# Substitutions in a minibinder against ribosomal protein eL31

The target is large ribosomal subunit protein eL31 from Euryarchaeota.

Target sequence: MAEELERTYVIPLRKVKNVKRTIRAPRAIREVQNFLMKHMKAEEVKIDASINEFIWERGIQKIPSKVKVIAVKDEEGIVRATLAEN

Starting binder sequence: SKEDEINLKIHLETASQFLRRYPEYKEEAEESPEGRARFERFLRILKNFLRDFGEFLEELKNQ

Predicted starting complex, target first:
């Protein structure tokens, strides 16, 4: 039976807070992508604007310590992630 | 550097998403008070992003 793979993850971002200010948010985005590529065995991850809005909401110094996402891997192997309720 | 190139690409992708969302938020703001609140929140987020992206670009220029 072919099935759409949907998973909910809580992705820790604490280690990203150790990098310099101007790269924290893009590093957090990259961490989300890397996490999903690894855990869902995908080579392409497309994140929804909701995740970017969450990470950038409190400015450069206050990225969140974690992000909860709903990720769906389609038949082509592309993972699309949206912000879960936080 | 390679790290800077990756970070720039991510900034540009984020900017592209926010630019696509802007007219959607603006239209929602005209339809309801809830839409207006979401648009105002989005504008604060966009302001933070543009400030931070500008600082990132200045750091690249000074390397």
């Amino acid at each position: 039976m072919a099935e759409e793979l949907e998973r909910t993850y809580v992705i820790p971002l604490r280690k990203v807070k150790n990098v310099k200010r101007t790269i924290r948010a893009p590093r957090a985005i990259r961490e989300v992508q890397n996490f999903l590529m690894k855990h869902m065995k995908a080579e392409e991850v497309k994140i929804d604007a909701s995740i970017n809005e969450f990470i950038w909401e409190r400015g450069i110094q206050k990225i969140p310590s974690k992000v909860k996402v709903i990720a769906v891997k389609d038949e082509e192997g592309i993972v699309r992630a949206t912000l879960a309720e936080n | 550097s390679k790290e800077d190139e990756i970070n720039l690409k991510i900034h540009l992708e984020t900017a592209s998403q926010f630019l696509r969302r802007y007219p959607e938020y603006k239209e929602e703001a005209e339809e309801s008070p809830e839409g207006r609140a979401r648009f105002e929140r989005f504008l604060r987020i966009l302001k933070n992003f543009l400030r931070d992206f500008g600082e990132f670009l200045e750091e690249l220029k000074n390397q």

All structures and binding effects described here are computed predictions rather than measurements.

## Around target N52, E53 and W56

Binder F42, on helix 2, only grazes target E53. Does F42W make the starting design, our first parent, a better or a worse binder?

Prediction: A much worse binder. The variant cannot be placed reliably on the target. The larger indole may disturb the binder's own packing.

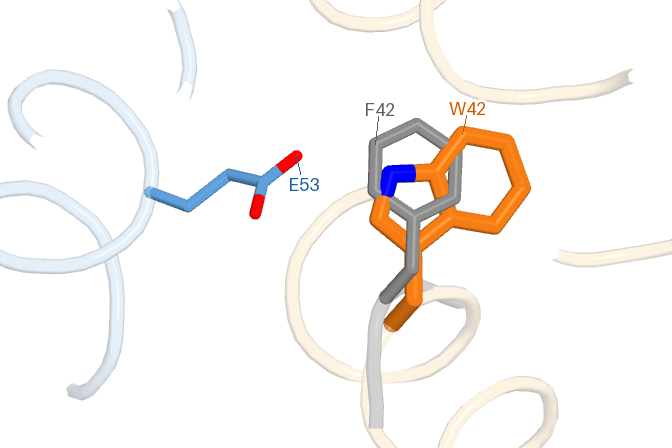
F42W beside target E53, with the old side chain in gray, the new one in orange and target residues in blue. Only one of the repeated predictions is pictured each time, with dashes for its possible hydrogen bonds; the description keeps to bonds found in a majority of the models.

Binder Q17, on helix 1, hydrogen bonds to target N52 and the I47 backbone, and rests against A49. Does the Q17H variant bind more tightly than the parent?

Prediction: No; binding is weaker. Histidine keeps the backbone bond and touches target A49 and N52, but loses the hydrogen bond to N52. Its rigid ring probably serves both partners less well than a flexible amide.

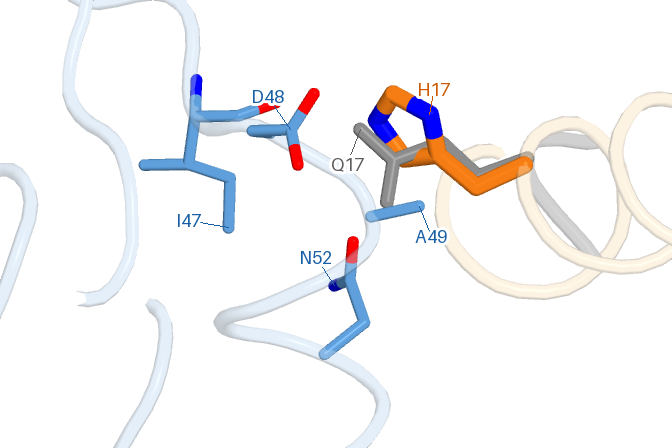
Q17H with target I47, D48, A49 and N52.

Binder F49, on helix 2, lies against target W56. What is the binding outcome of F49I?

Prediction: Greatly impaired binding. No dependable bound arrangement emerges. A shorter, branched side chain probably cannot replace the broad contact between two aromatic rings.

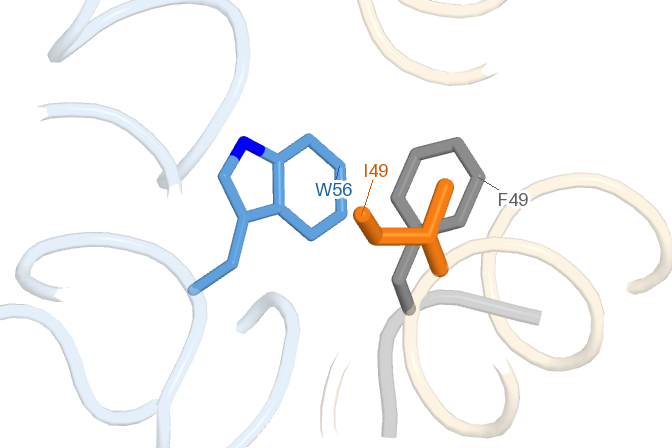
F49I with target W56.

Binder F42 makes only marginal contact with target E53. Does F42N weaken or strengthen the association?

Prediction: It weakens it greatly. The binder's position becomes uncertain. Since a smaller polar residue fares badly, as does a larger aromatic one, phenylalanine may fit a space that supports the binder's helices.

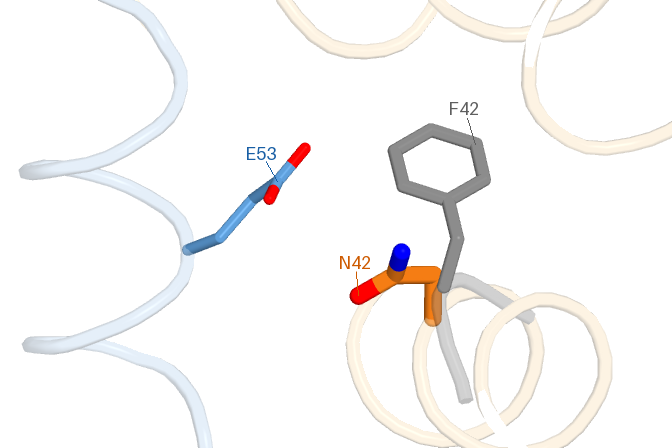
F42N with target E53.

The amide of binder Q17 links target N52 and the I47 backbone. Does Q17F give a better or a worse binder?

Prediction: A much worse binder. The modelled complex is too uncertain to assign contacts. Phenylalanine can form neither hydrogen bond, and its bulk may crowd this polar site.

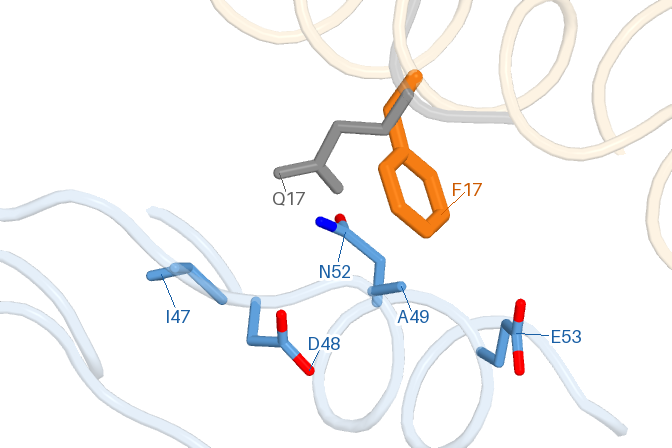
Q17F with target I47, D48, A49, N52 and E53.

## The target's loops and the neighbouring helix

Binder E59, near the end of helix 2, forms a salt bridge with target K20 and both touches and hydrogen bonds to T22. Does the E59R variant bind more tightly than the parent?

Prediction: No, binding is essentially unchanged, and the parent stays. Arginine still touches target T22 but loses both polar interactions, suggesting that they contribute little.

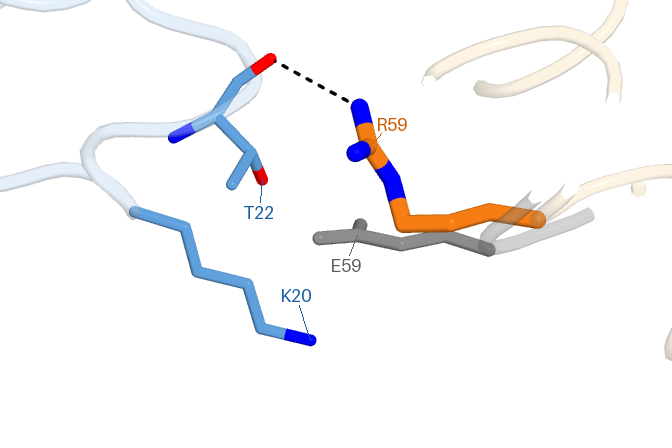
E59R with target K20 and T22.

Binder Q17 reaches target I47, A49 and N52. How does Q17S affect binding?

Prediction: Binding is about the same, so Q17 is retained. Serine loses the bond to target I47 but keeps the A49 contact and the N52 hydrogen bond, which may be the more important of the two bonds. Elsewhere, binder R21 loses its salt bridge to target E53, and binder E59 its polar links to target K20 and T22.

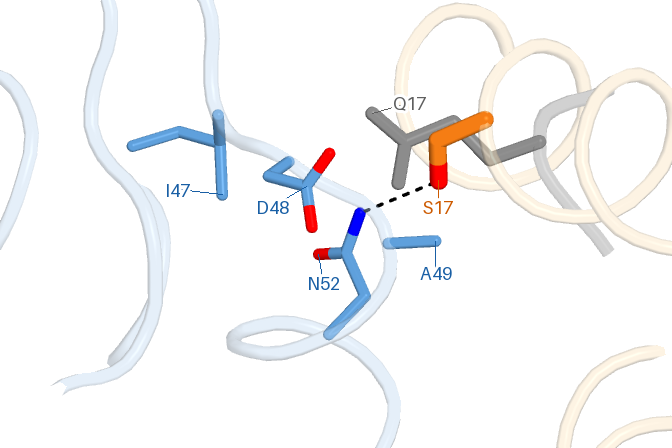
Q17S with target I47, D48, A49 and N52.

The ring of binder F49 meets target W56. Does F49L weaken or strengthen the association?

Prediction: It weakens it. There is no trustworthy bound structure to inspect. Leucine preserves hydrophobicity, so the ring's size or flat shape probably matters too.

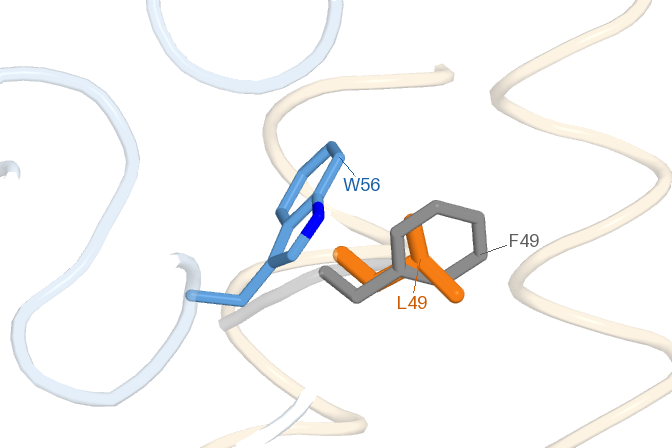
F49L with target W56.

Binder R41, on helix 2, forms a salt bridge with target E57. Does R41E make a better or a worse binder?

Prediction: A worse binder. The new carboxylate sits close to that of target E57, probably replacing attraction with repulsion.

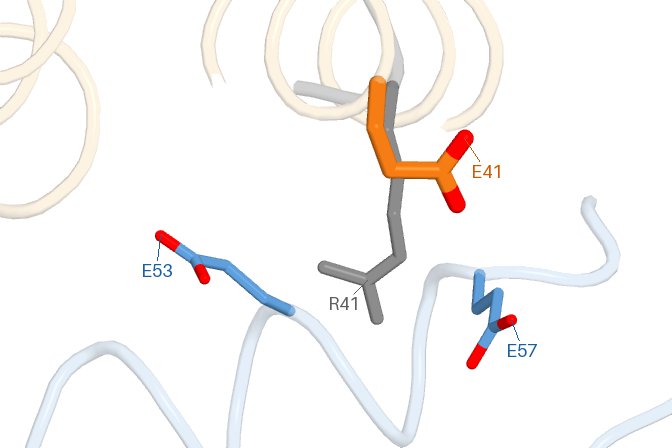
R41E with target E53 and E57.

Binder D52, on helix 2, touches target W56 and I60 and hydrogen bonds to the I60 backbone. Does the D52T variant bind more tightly than the parent?

Prediction: Yes, much more tightly, and it becomes the parent. Threonine gives up the hydrogen bond but nestles against target T22, W56 and I60, while binder N7 gains contact with target I23. A neutral side chain with a methyl group likely suits this largely hydrophobic patch, where a carboxylate would pay a high price for shedding water.

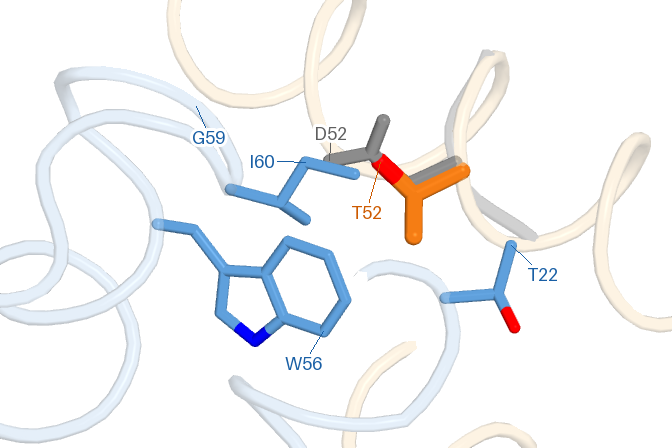
D52T with target T22, W56, G59 and I60.

## Along binder helix 1 and across to target W56

In the new parent, binder Q17 still hydrogen bonds to target N52 and the I47 backbone. What is the binding outcome of Q17M?

Prediction: Impaired binding. Methionine lies against target D48, A49 and N52 but makes neither bond. Similar length and flexibility apparently cannot make up for the missing polar group.

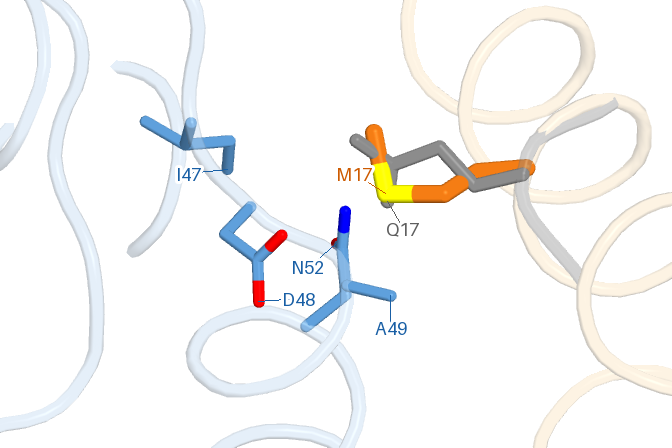
Q17M with target I47, D48, A49 and N52.

Binder N7, early in helix 1, touches target I23 and P26. Does N7D weaken or strengthen the association?

Prediction: It strengthens it, and N7D joins D52T in the parent. Aspartate trades those contacts for salt bridges with target R27 and R30. The likely benefit is a negative charge beside a basic patch, with almost no change in size.

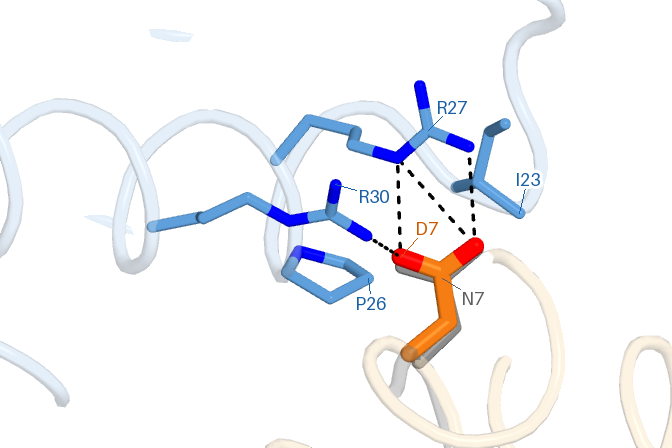
N7D with target I23, P26, R27 and R30.

Binder F49 still leans on target W56. Does F49E give a better or a worse binder?

Prediction: A much worse binder. Glutamate still touches target W56, and a backbone hydrogen bond appears between binder E3 and target R30. Neither seems to compensate for losing the ring and placing a charge against a hydrophobic surface.

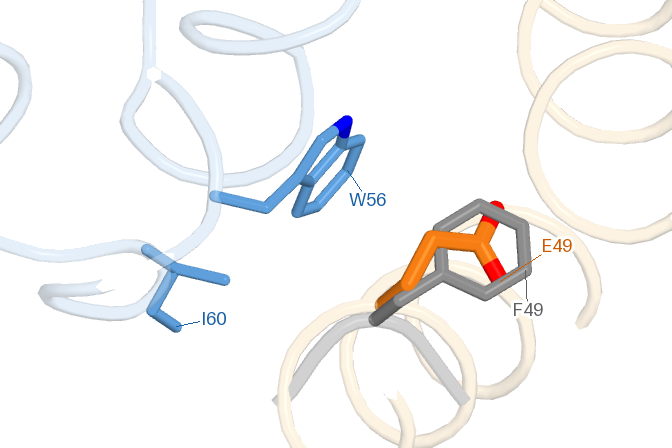
F49E with target W56 and I60.

Binder T14, midway along helix 1, touches and hydrogen bonds to target N52. Does the T14Q variant bind more tightly than the parent?

Prediction: No; binding is far weaker. Glutamine touches and hydrogen bonds to both target N52 and W56. Binder H11 gains a bond to the target T22 backbone and binder E55 a salt bridge to target R21, while binder F18 loses contact with target E53. These mostly added contacts do not explain the result, though the longer side chain may strain a close fit.

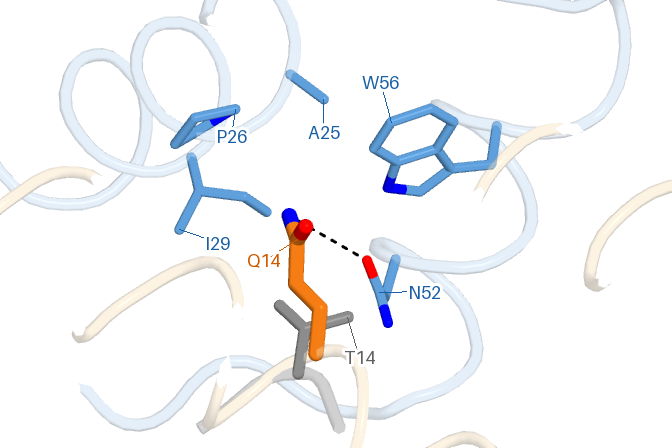
T14Q with target A25, P26, I29, N52 and W56.

## Around target E53 and T22

Binder Y25, on helix 1, rests against target E53 and hydrogen bonds to it. How does Y25K affect binding?

Prediction: Binding is greatly impaired. Lysine scarcely reaches target E53 and forms no salt bridge. An opposite charge is apparently no substitute for a ring that supplies packing and holds a hydroxyl in place.

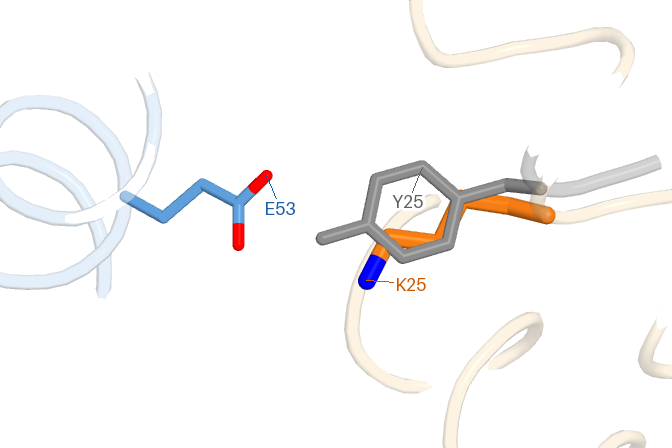
Y25K with target E53.

Binder H11, on helix 1, sits against target P26 and W56. Does H11R weaken or strengthen the association?

Prediction: It strengthens it, and the substitution is carried forward. Arginine leaves target W56, keeps P26 and hydrogen bonds to the T22 backbone. Binder N48 also gains a bond to the target I60 backbone. These bonds may outweigh the accompanying losses: binder D7 no longer forms salt bridges with target R27 and R30, and binder T52 no longer touches target T22.

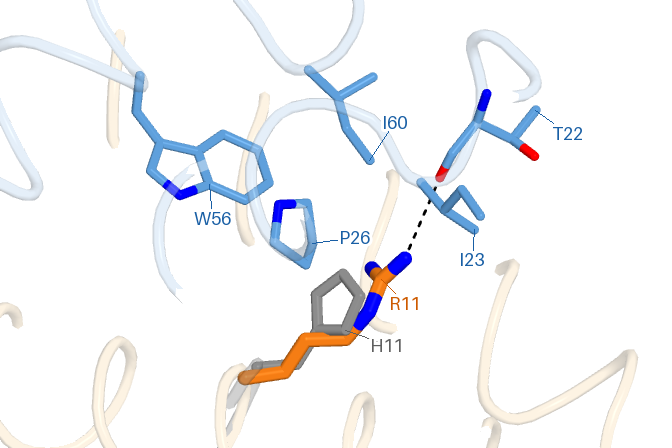
H11R with target T22, I23, P26, W56 and I60.

Binder F42 still just brushes target E53. Does F42R make a better or a worse binder?

Prediction: A much worse binder. Arginine meets target E53 in a salt bridge, and binder R44 gains a bond to the target E57 backbone. However, binder R21 switches its salt bridge from target E53 to D48, and binder F18 loses contact with target N52 and E53. As with the other substitutions here, the likely cost is the loss of phenylalanine's structural support.

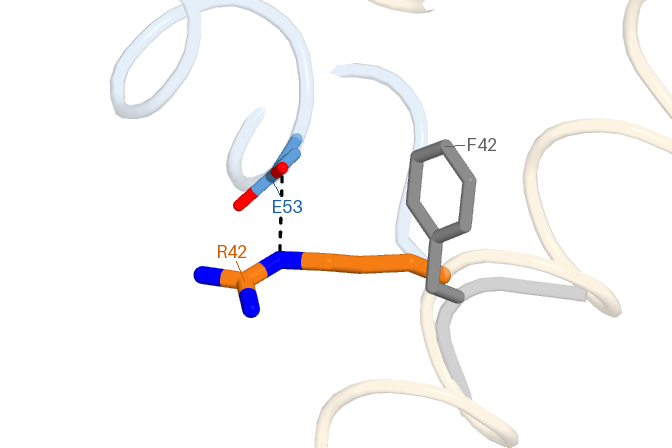
F42R with target E53.

Binder F18, on helix 1, spreads over target N52, E53 and W56. Does the F18K variant bind more tightly than the parent?

Prediction: No; binding is weaker. Lysine only skims target N52 and E53, and binder Q17 loses its hydrogen bond to target N52. The ring probably both covers this surface and helps keep its neighbour in position.

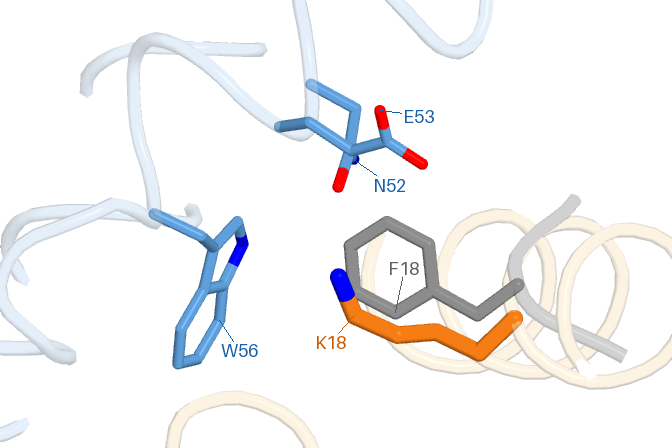
F18K with target N52, E53 and W56.

## The whole interface

The best design carries N7D, H11R and D52T. It is predicted to bind far better than the starting design, and its interface is modelled with confidence.

Final binder sequence: SKEDEIDLKIRLETASQFLRRYPEYKEEAEESPEGRARFERFLRILKNFLRTFGEFLEELKNQ

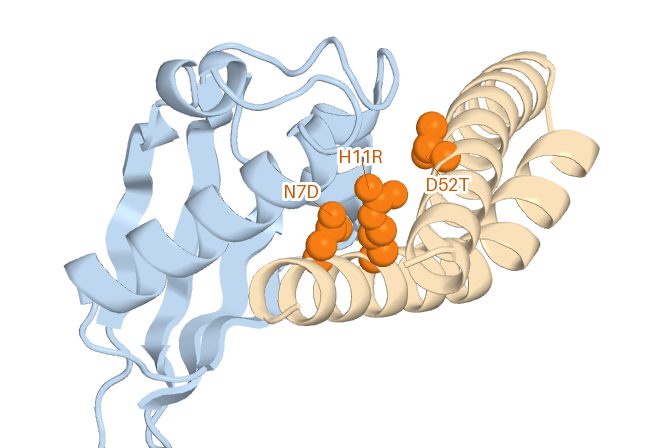
The final complex, with the target in pale blue, the binder in pale orange and the side chains that differ from the start as orange spheres.

Around target W56 and I60, the predictions favor uncharged packing: phenylalanine at binder position 49 and threonine rather than aspartate at 52. Along target N52 and E53, they favor the binder's aromatic F18 and Y25, a compact T14, and glutamine or serine at 17 to hydrogen bond with N52. Binder F42 is preferred to every replacement tried, although it hardly contacts the target.

The predictions also favor arginine at binder position 11, reaching the target T22 backbone, and at 41, facing target E57. Aspartate at binder position 7 suits the region near target R27 and R30, although in the final model binder E3 makes those salt bridges and D7 does not. Binder position 59 tolerates a charge reversal.

The changes to avoid, by these predictions, are replacing the binder's interface aromatics with charged or aliphatic residues, lengthening T14 to glutamine, putting a ring or a nonpolar chain at 17, and setting a negative charge beside target E57.